Interviewer: What is the target?

Designer: An LXG domain-containing protein from Eubacteriales, possibly just one domain of it. The binder is a nanobody. All structures and binding effects here are computed predictions, not laboratory measurements.

Interviewer: The target sequence is MIKKNLKEAIEAISKVTNLFYQNKTEEGYKELENTLIVLNNTTSAISDQAQNGDETIVDQVKLNEILMQAMKALEIGDTILFSDIFEYELKELFTEAINADIL

The starting nanobody, numbered sequentially rather than by an antibody scheme, is QVQLQESGGGSVQAGGSLKLSCAASGRNIVLFPIGWFRQAPGQDREFVATIGATGRTEYADSVKGRFTISRDNAKNTGYLQMNSLKPEDTAVYYCAASLSGAGGDESDYDYWGQGTQVTVSS

Structure prediction before any mutation:
């Protein structure tokens, strides 16, 4: 169940970062609205898993740190730094969780 | 479940300043748009300001240039700095948060605080 949320988030991350990397900044900000909705759903699923006493596969402390740093990049208008954090930290965190989900 | 608690309300004379806080608990709000609304006696609740997760801000025309919305994600808190206050600003001020993109429509917001009274005397 949570793996589906993580895969959807990875796809949404790639879509928005590709737009920013192509310097399609306006399109990137518009796509980001959908990306944030997907991420809110994903972080809710992760939080629910932890609250129910289930074994969590995503480090929530690291997740929150990555998200705070990414949003700081957007505050200063640095869409490339934002995209680097999303692509190389956030997407990797989710990918590692999916690949490590054996227990 | 996000819970919102406003603080910082009170009474000031016209021309004064107040800073409202909106402390969130239950979940980290880094991805949530935050809004401020107000309701004067006998009036409909009206939009004051919103700040998106990306830091974009939007203000009602009546408060532009006088009010500043901000957020501190590390403290899980939103703020509304209110300067050059007028008697017309007297109202109960509500903090709100949204799970999906938000504008000036109160129906866009999923979580609401209890409200804090702001009174501006002539």
């Amino acid at each position: 169940m949570i793996k589906k949320n993580l895969k959807e988030a990875i796809e949404a991350i790639s879509k928005v970062t590709n737009l920013f990397y192509q310097n399609k900044t306006e399109e990137g900000y518009k796509e980001l609205e959908n990306t944030l909705i997907v991420l809110n759903n994903t972080t809710s699923a992760i939080s629910d898993q932890a609250q129910n006493g289930d074994e969590t596969i995503v480090d929530q402390v690291k997740l929150n740190e990555i998200l705070m740093q990414a949003m700081k990049a957007l505050e200063i208008g640095d869409t490339i730094l934002f995209s680097d954090i999303f692509e190389y930290e956030l997407k990797e965190l989710f990918t590692e969780a999916i690949n490590a989900d054996i227990l | 479940q996000v819970q919102l608690q406003e603080s910082g309300g009170g009474s000031v004379q016209a021309g004064g300043s107040l800073k409202l806080s909106c402390a969130a608990s239950g979940r980290n709000i880094v991805l949530f748009p935050i809004g401020w609304f107000r309701q004067a006696p006998g009036q409909d609740r009206e939009f004051v300001a919103t700040i998106g997760a990306t830091g974009r801000t939007e203000y009602a025309d009546s408060v532009k240039g006088r009010f500043t919305i901000s957020r501190d994600n590390a403290k899980n808190t939103g703020y509304l700095q209110m300067n050059s206050l007028k008697p017309e600003d007297t109202a109960v001020y509500y903090c709100a948060a949204s799970l999906s993109g938000a504008g000036g429509d109160e129906s866009d917001y999923d979580y609401w605080g209890q409200g804090t009274q702001v009174t501006v005397s002539s």

Where does it sit?

Designer: Against target helices, around Leu36 to Ser44 and Asn64 to Leu74. Each mutant is built from, and compared with, the best design so far, the incumbent.

Interviewer: The binder's Phe32, in CDR1, rests against target Asn40, and its Ser100, in CDR3, against target Ile37. Do p.Phe32Leu and p.Ser100Gly make binding firmer?

Designer: No, it is predicted to be about as firm, so neither is kept. Both smaller residues only graze their partners. New hydrogen bonds from binder Arg27 and Asn28 to target Asn40 and Asn64, respectively, may compensate.

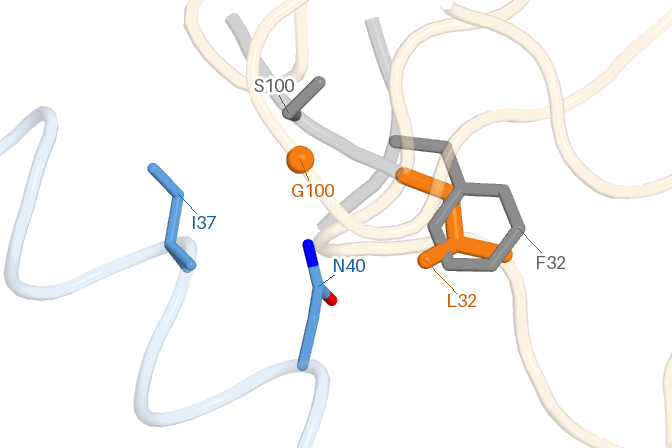
Substitutions p.Phe32Leu and p.Ser100Gly near target Ile37 and Asn40, with old side chains gray, new ones orange and target residues blue. Only one of the repeated predictions is pictured each time, with dashes for its possible hydrogen bonds; the text counts only contacts that most of the models share.

Interviewer: Binder Leu31 contacts target Leu39, Asn40 and Leu67, with a backbone hydrogen bond to Asn40. Thr54, in CDR2, meets target Leu74. What do p.Leu31Gln and p.Thr54Pro do to affinity?

Designer: They lower predicted affinity, and the mutant has no reliable placement. A polar amide may suit those target leucines poorly, or proline may distort CDR2.

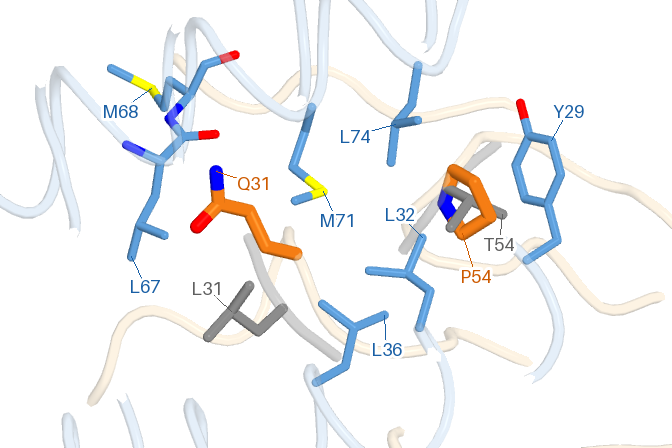
Substitutions p.Leu31Gln and p.Thr54Pro overlaid on the incumbent's pose, near target Leu67, Met71 and Leu74.

Interviewer: Binder Ala53 grazes target Leu36 and Met71, while the backbone of binder Leu99 hydrogen-bonds to target Asn40. Is p.Ala53Phe with p.Leu99Glu worth synthesizing for tighter binding?

Designer: No, it is expected to bind worse, and its position is uncertain. The ring might lack room, but the two effects cannot be separated.

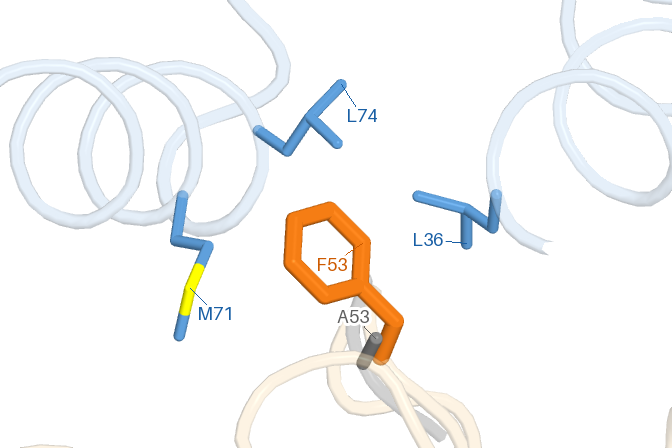
Substitution p.Ala53Phe beside target Leu36, Met71 and Leu74.

Interviewer: Binder Arg27 lies against target Ser44 and hydrogen-bonds to it. After p.Arg27Asp and p.Leu99Phe, the latter at that backbone link to Asn40, does the binder attach better?

Designer: Less well, in the prediction, with no dependable pose. Aspartate reverses the charge and shortens the reach, which may matter on an acidic target, though the phenylalanine could also contribute.

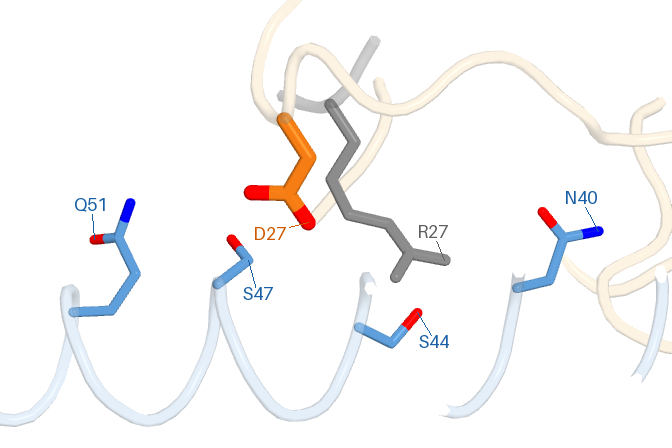
Substitution p.Arg27Asp near target Asn40, Ser44 and Ser47.

Interviewer: Binder Val30 nestles against target Leu67, Met68 and Met71, while binder Gly52 has no lasting contact. What about p.Val30Leu with p.Gly52Arg?

Designer: Predicted affinity rises, and this becomes the incumbent. Leu30 touches target Leu67 and Met68, Arg52 finds no consistent partner, and binder Asn28 gains a hydrogen bond to target Asn64. The longer hydrophobic side chain may fit this greasy patch better, but neither substitution is isolated.

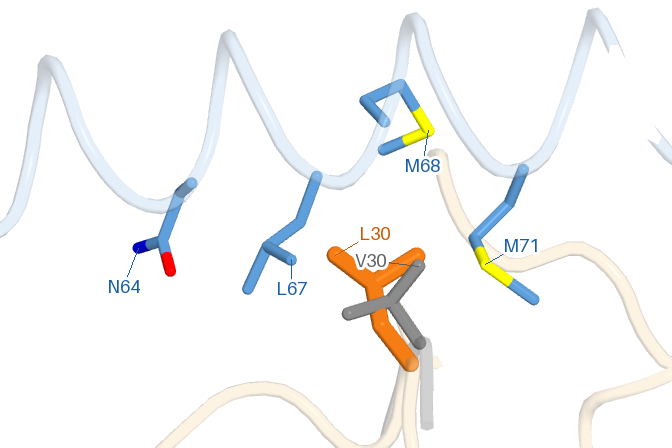
Substitution p.Val30Leu among target Asn64, Leu67, Met68 and Met71.

Interviewer: In this incumbent, binder Pro33 skims target Asn40, and binder Leu99 skims Asn40 and Ser44. Do p.Pro33Thr and p.Leu99Glu hold the target more firmly?

Designer: Yes, more firmly as modelled, and both are carried forward. Thr33 makes no stable contact, but Glu99 lies against target Asn40 and bonds to it through its backbone. Binder Leu31 gains target Met71, while Arg27 loses its hydrogen bond to target Ser44. Glu99 also featured in a weaker mutant, so its effect may depend on its companions; removing proline could let CDR1 resettle.

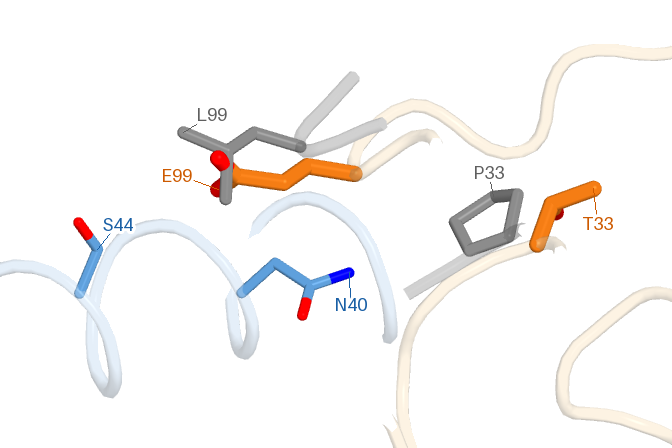
Substitutions p.Leu99Glu and p.Pro33Thr near target Asn40 and Ser44.

Interviewer: Binder Thr54 now rests on target Leu32, and binder Ser100 just brushes target Ile37. What do p.Thr54Ser and p.Ser100Gly do to affinity?

Designer: They raise it in the prediction, giving a new incumbent. Ser54 meets target Tyr29, and Gly100 grazes target Glu33 and Ile37. Binder Arg56 switches its salt bridge from target Glu33 to Glu26 and also reaches Tyr29. Binder Leu31 gains target Leu36, while Arg27 draws away from target Ser44. Smaller residues may let the loops reseat, although Gly100 brought no net gain with its earlier companion.

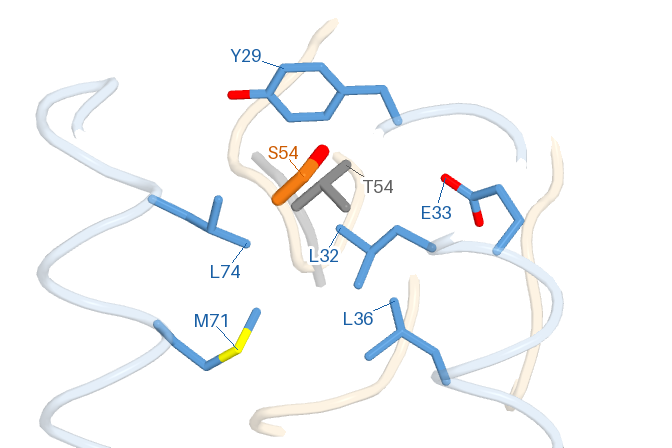
Substitution p.Thr54Ser near target Tyr29, Leu32, Glu33 and Leu36.

Interviewer: Binder Arg52 now presses against target Glu33 in a salt bridge, and Glu99 keeps its contacts with target Asn40. Is p.Arg52Phe with p.Glu99Ser worth making?

Designer: Likely so: it is predicted to bind better and takes over as incumbent. Phe52 only brushes target Glu33, and Ser99 keeps the backbone bond. Binder Arg27 regains its hold on target Ser44 and Ala53 settles against target Leu36, though Leu31 gives up target Leu36, Leu67 and Met71. The salt bridge appears dispensable, and a small neutral residue at 99 may fit more easily.

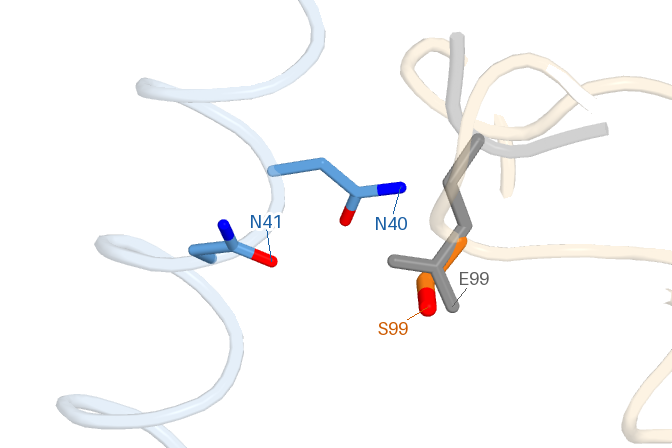
Substitution p.Glu99Ser beside target Asn40 and Asn41.

Interviewer: Binder Phe32 leans on target Asn40, which also bonds to the backbone of Ser99. After p.Phe32Tyr and p.Ser99Glu, does the binder attach better?

Designer: No, far less well by prediction. Both Asn40 interactions survive, and binder Ala53 loses target Leu36. Those contacts hardly explain so large a drop.

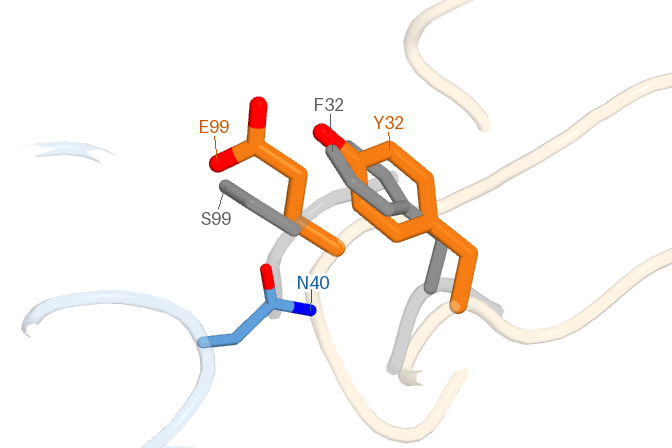
Substitutions p.Ser99Glu and p.Phe32Tyr around target Asn40.

Interviewer: Binder Leu31 now touches target Leu39 and Asn40, and like Ser99 it bonds to Asn40 through its backbone. What do p.Leu31Gln and p.Ser99Gly do?

Designer: They sharply reduce predicted affinity, leaving no trustworthy pose. Both Gln31 mutants fare poorly, consistent with a need for hydrophobic contact there, though glycine could also loosen CDR3.

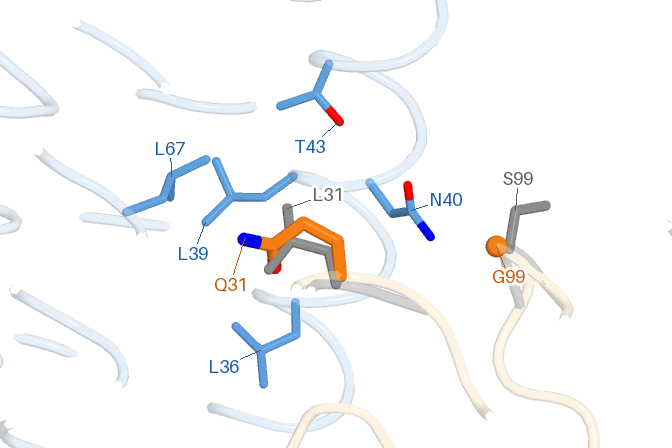
Substitutions p.Leu31Gln and p.Ser99Gly overlaid on the incumbent's pose, near target Leu36, Leu39, Asn40 and Leu67.

Interviewer: At those same two Asn40 partners, do p.Leu31Phe and p.Ser99Glu give a firmer hold?

Designer: No, the modelled hold is much weaker. Phe31 reaches target Leu36, Leu39, Asn40 and Leu67, and binder Glu99 and Arg27 hydrogen-bond to Asn40. But both backbone bonds to Asn40 disappear, as do binder Ala53's contact with target Leu36 and Ser54's hydrogen bond to target Glu33. The ring may gain contact by pushing the loops out of register.

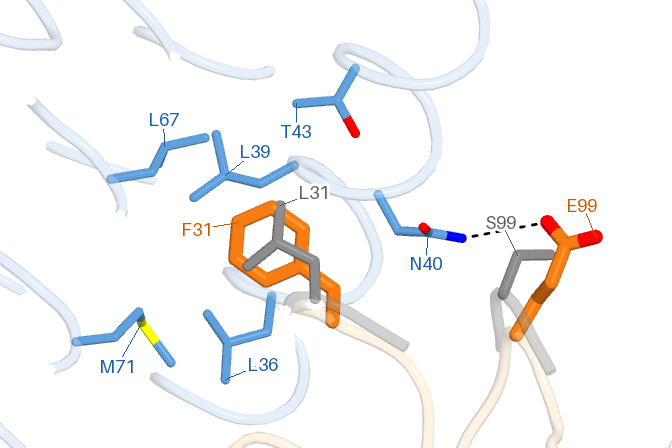
Substitutions p.Leu31Phe and p.Ser99Glu near target Leu36, Leu39, Asn40 and Leu67.

Interviewer: Binder Asp110, in CDR3, has no regular target partner. What happens to affinity when p.Asp110Ala joins p.Leu31Phe, beside target Leu39 and Asn40?

Designer: The predicted value falls steeply, and the binder cannot be placed with confidence. Suspicion falls on the bulky ring, though Asp110 might support its own loop.

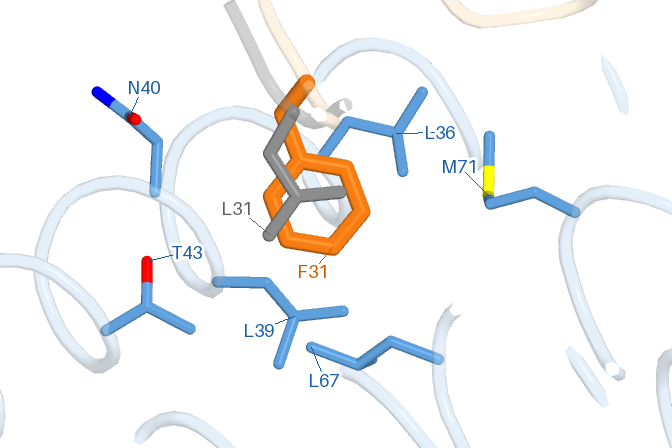
Substitution p.Leu31Phe near target Leu36, Leu39, Asn40 and Met71.

Interviewer: Binder Leu31 and Phe32 both rest against target Asn40. Is p.Leu31Phe with p.Phe32Tyr worth synthesizing?

Designer: No, it is expected to bind far worse, with no settled pose. Phe31 does badly with each companion, suggesting leucine's size and shape matter as well as its hydrophobicity. Tyrosine's added hydroxyl may be unwelcome too.

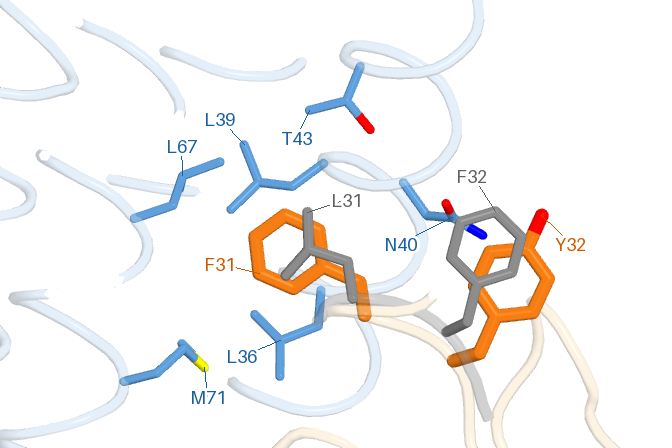
Substitutions p.Leu31Phe and p.Phe32Tyr near target Leu39, Asn40 and Thr43.

Interviewer: Binder Asn28 hydrogen-bonds to target Asn64, and Ser99's backbone to target Asn40. Do p.Asn28Pro and p.Ser99Glu improve attachment?

Designer: No, predicted attachment is much poorer. Pro28 lacks the amide side chain and merely skims Asn64. Glu99 keeps the backbone bond and adds a hydrogen bond to target Ser44, yet binder Leu30 loses the target Met71 contact it has in the incumbent, and Ala53 loses target Leu36. Proline may reshape CDR1, but every return to Glu99 also accompanies a large loss.

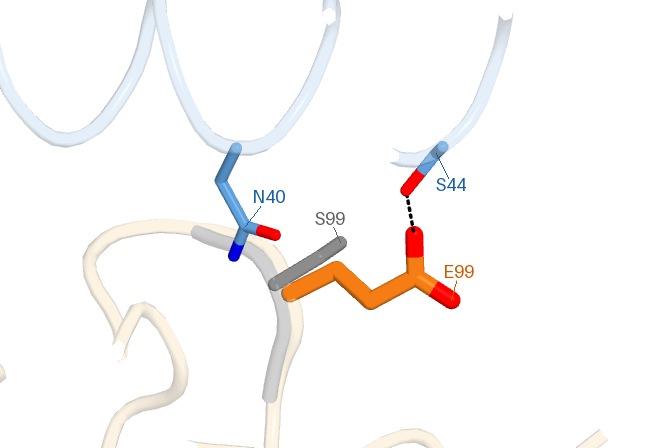
Substitution p.Ser99Glu near target Asn40 and Ser44.

Interviewer: Binder Arg27 holds target Ser44, and Phe32 covers target Asn40. What do p.Arg27Ser and p.Phe32Val do to affinity?

Designer: They greatly reduce it in the model. Ser27 has no persistent contact, Val32 scarcely reaches Asn40, and binder Ala53 again leaves target Leu36. Both replacements are probably too short.

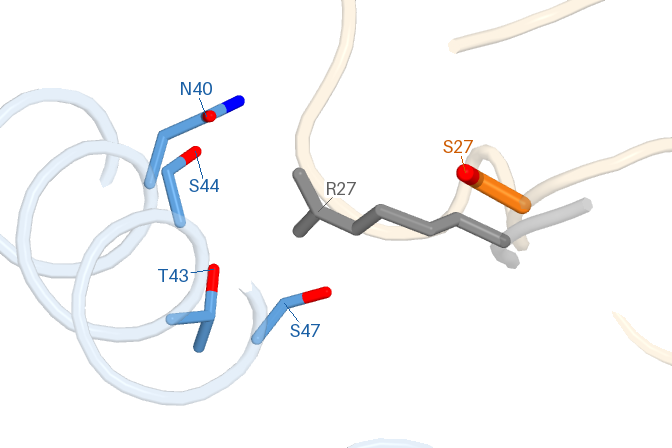
Substitution p.Arg27Ser near target Asn40, Thr43, Ser44 and Ser47.

Interviewer: Binder Gly101 lightly touches target Ile37. Does p.Gly101Leu, with p.Arg27Lys at the Ser44 contact, bind more firmly?

Designer: No, less firmly by prediction. Leu101 lies against target Glu33 and Ile37, but Lys27 only grazes target Ser44 without a hydrogen bond, and binder Ala53 loses target Leu36. Positive charge alone may not replace arginine's guanidinium group, or the leucine may shift the binder.

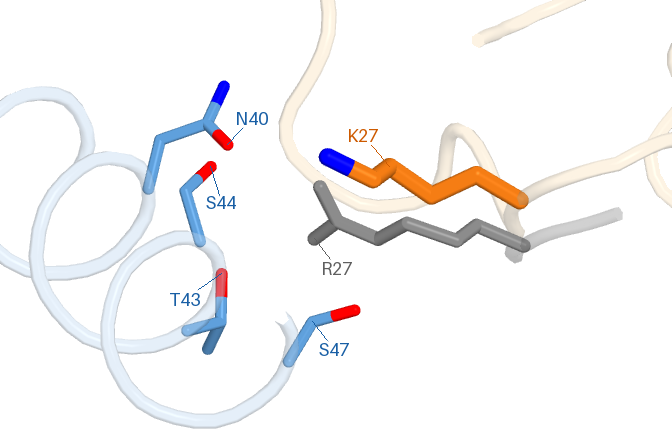
Substitution p.Arg27Lys near target Asn40, Thr43, Ser44 and Ser47.

Interviewer: Which design is best overall?

Designer: The incumbent, carrying p.Val30Leu, p.Pro33Thr, p.Gly52Phe, p.Thr54Ser, p.Leu99Ser and p.Ser100Gly. It is predicted to bind far better than the start, with moderate confidence in its interface.

Its sequence is QVQLQESGGGSVQAGGSLKLSCAASGRNILLFTIGWFRQAPGQDREFVATIFASGRTEYADSVKGRFTISRDNAKNTGYLQMNSLKPEDTAVYYCAASSGGAGGDESDYDYWGQGTQVTVSS

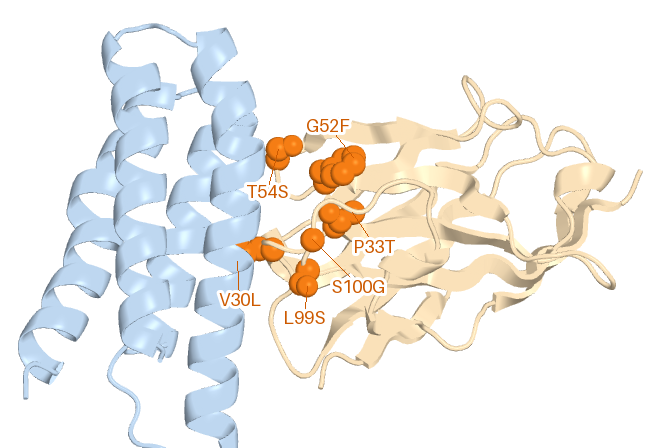
The final complex, with the target pale blue, the binder pale orange and side chains that differ from the start as orange spheres.

Interviewer: What does this target want from a binder?

Designer: The predictions favor surrounding target Asn40 with binder Phe32 and backbone hydrogen bonds from Leu31 and a small, neutral Ser99. They favor leucines on the hydrophobic surface: Leu31 against target Leu39, and Leu30 against target Leu67, Met68 and Met71, with framework Asn73 also touching Met68. Around these, binder Arg27 hydrogen-bonds to target Ser44 and Asn28 to target Asn64. In CDR2, small Ala53 meets target Leu36, while Ser54 and Arg56 engage target Glu33 by hydrogen bond and salt bridge.

They disfavor glutamine or phenylalanine at binder position 31, tyrosine at 32, replacing Arg27, proline at 28 or 54, and restoring glutamate at 99 in this design. All substitutions come in pairs, so these individual preferences remain inferences.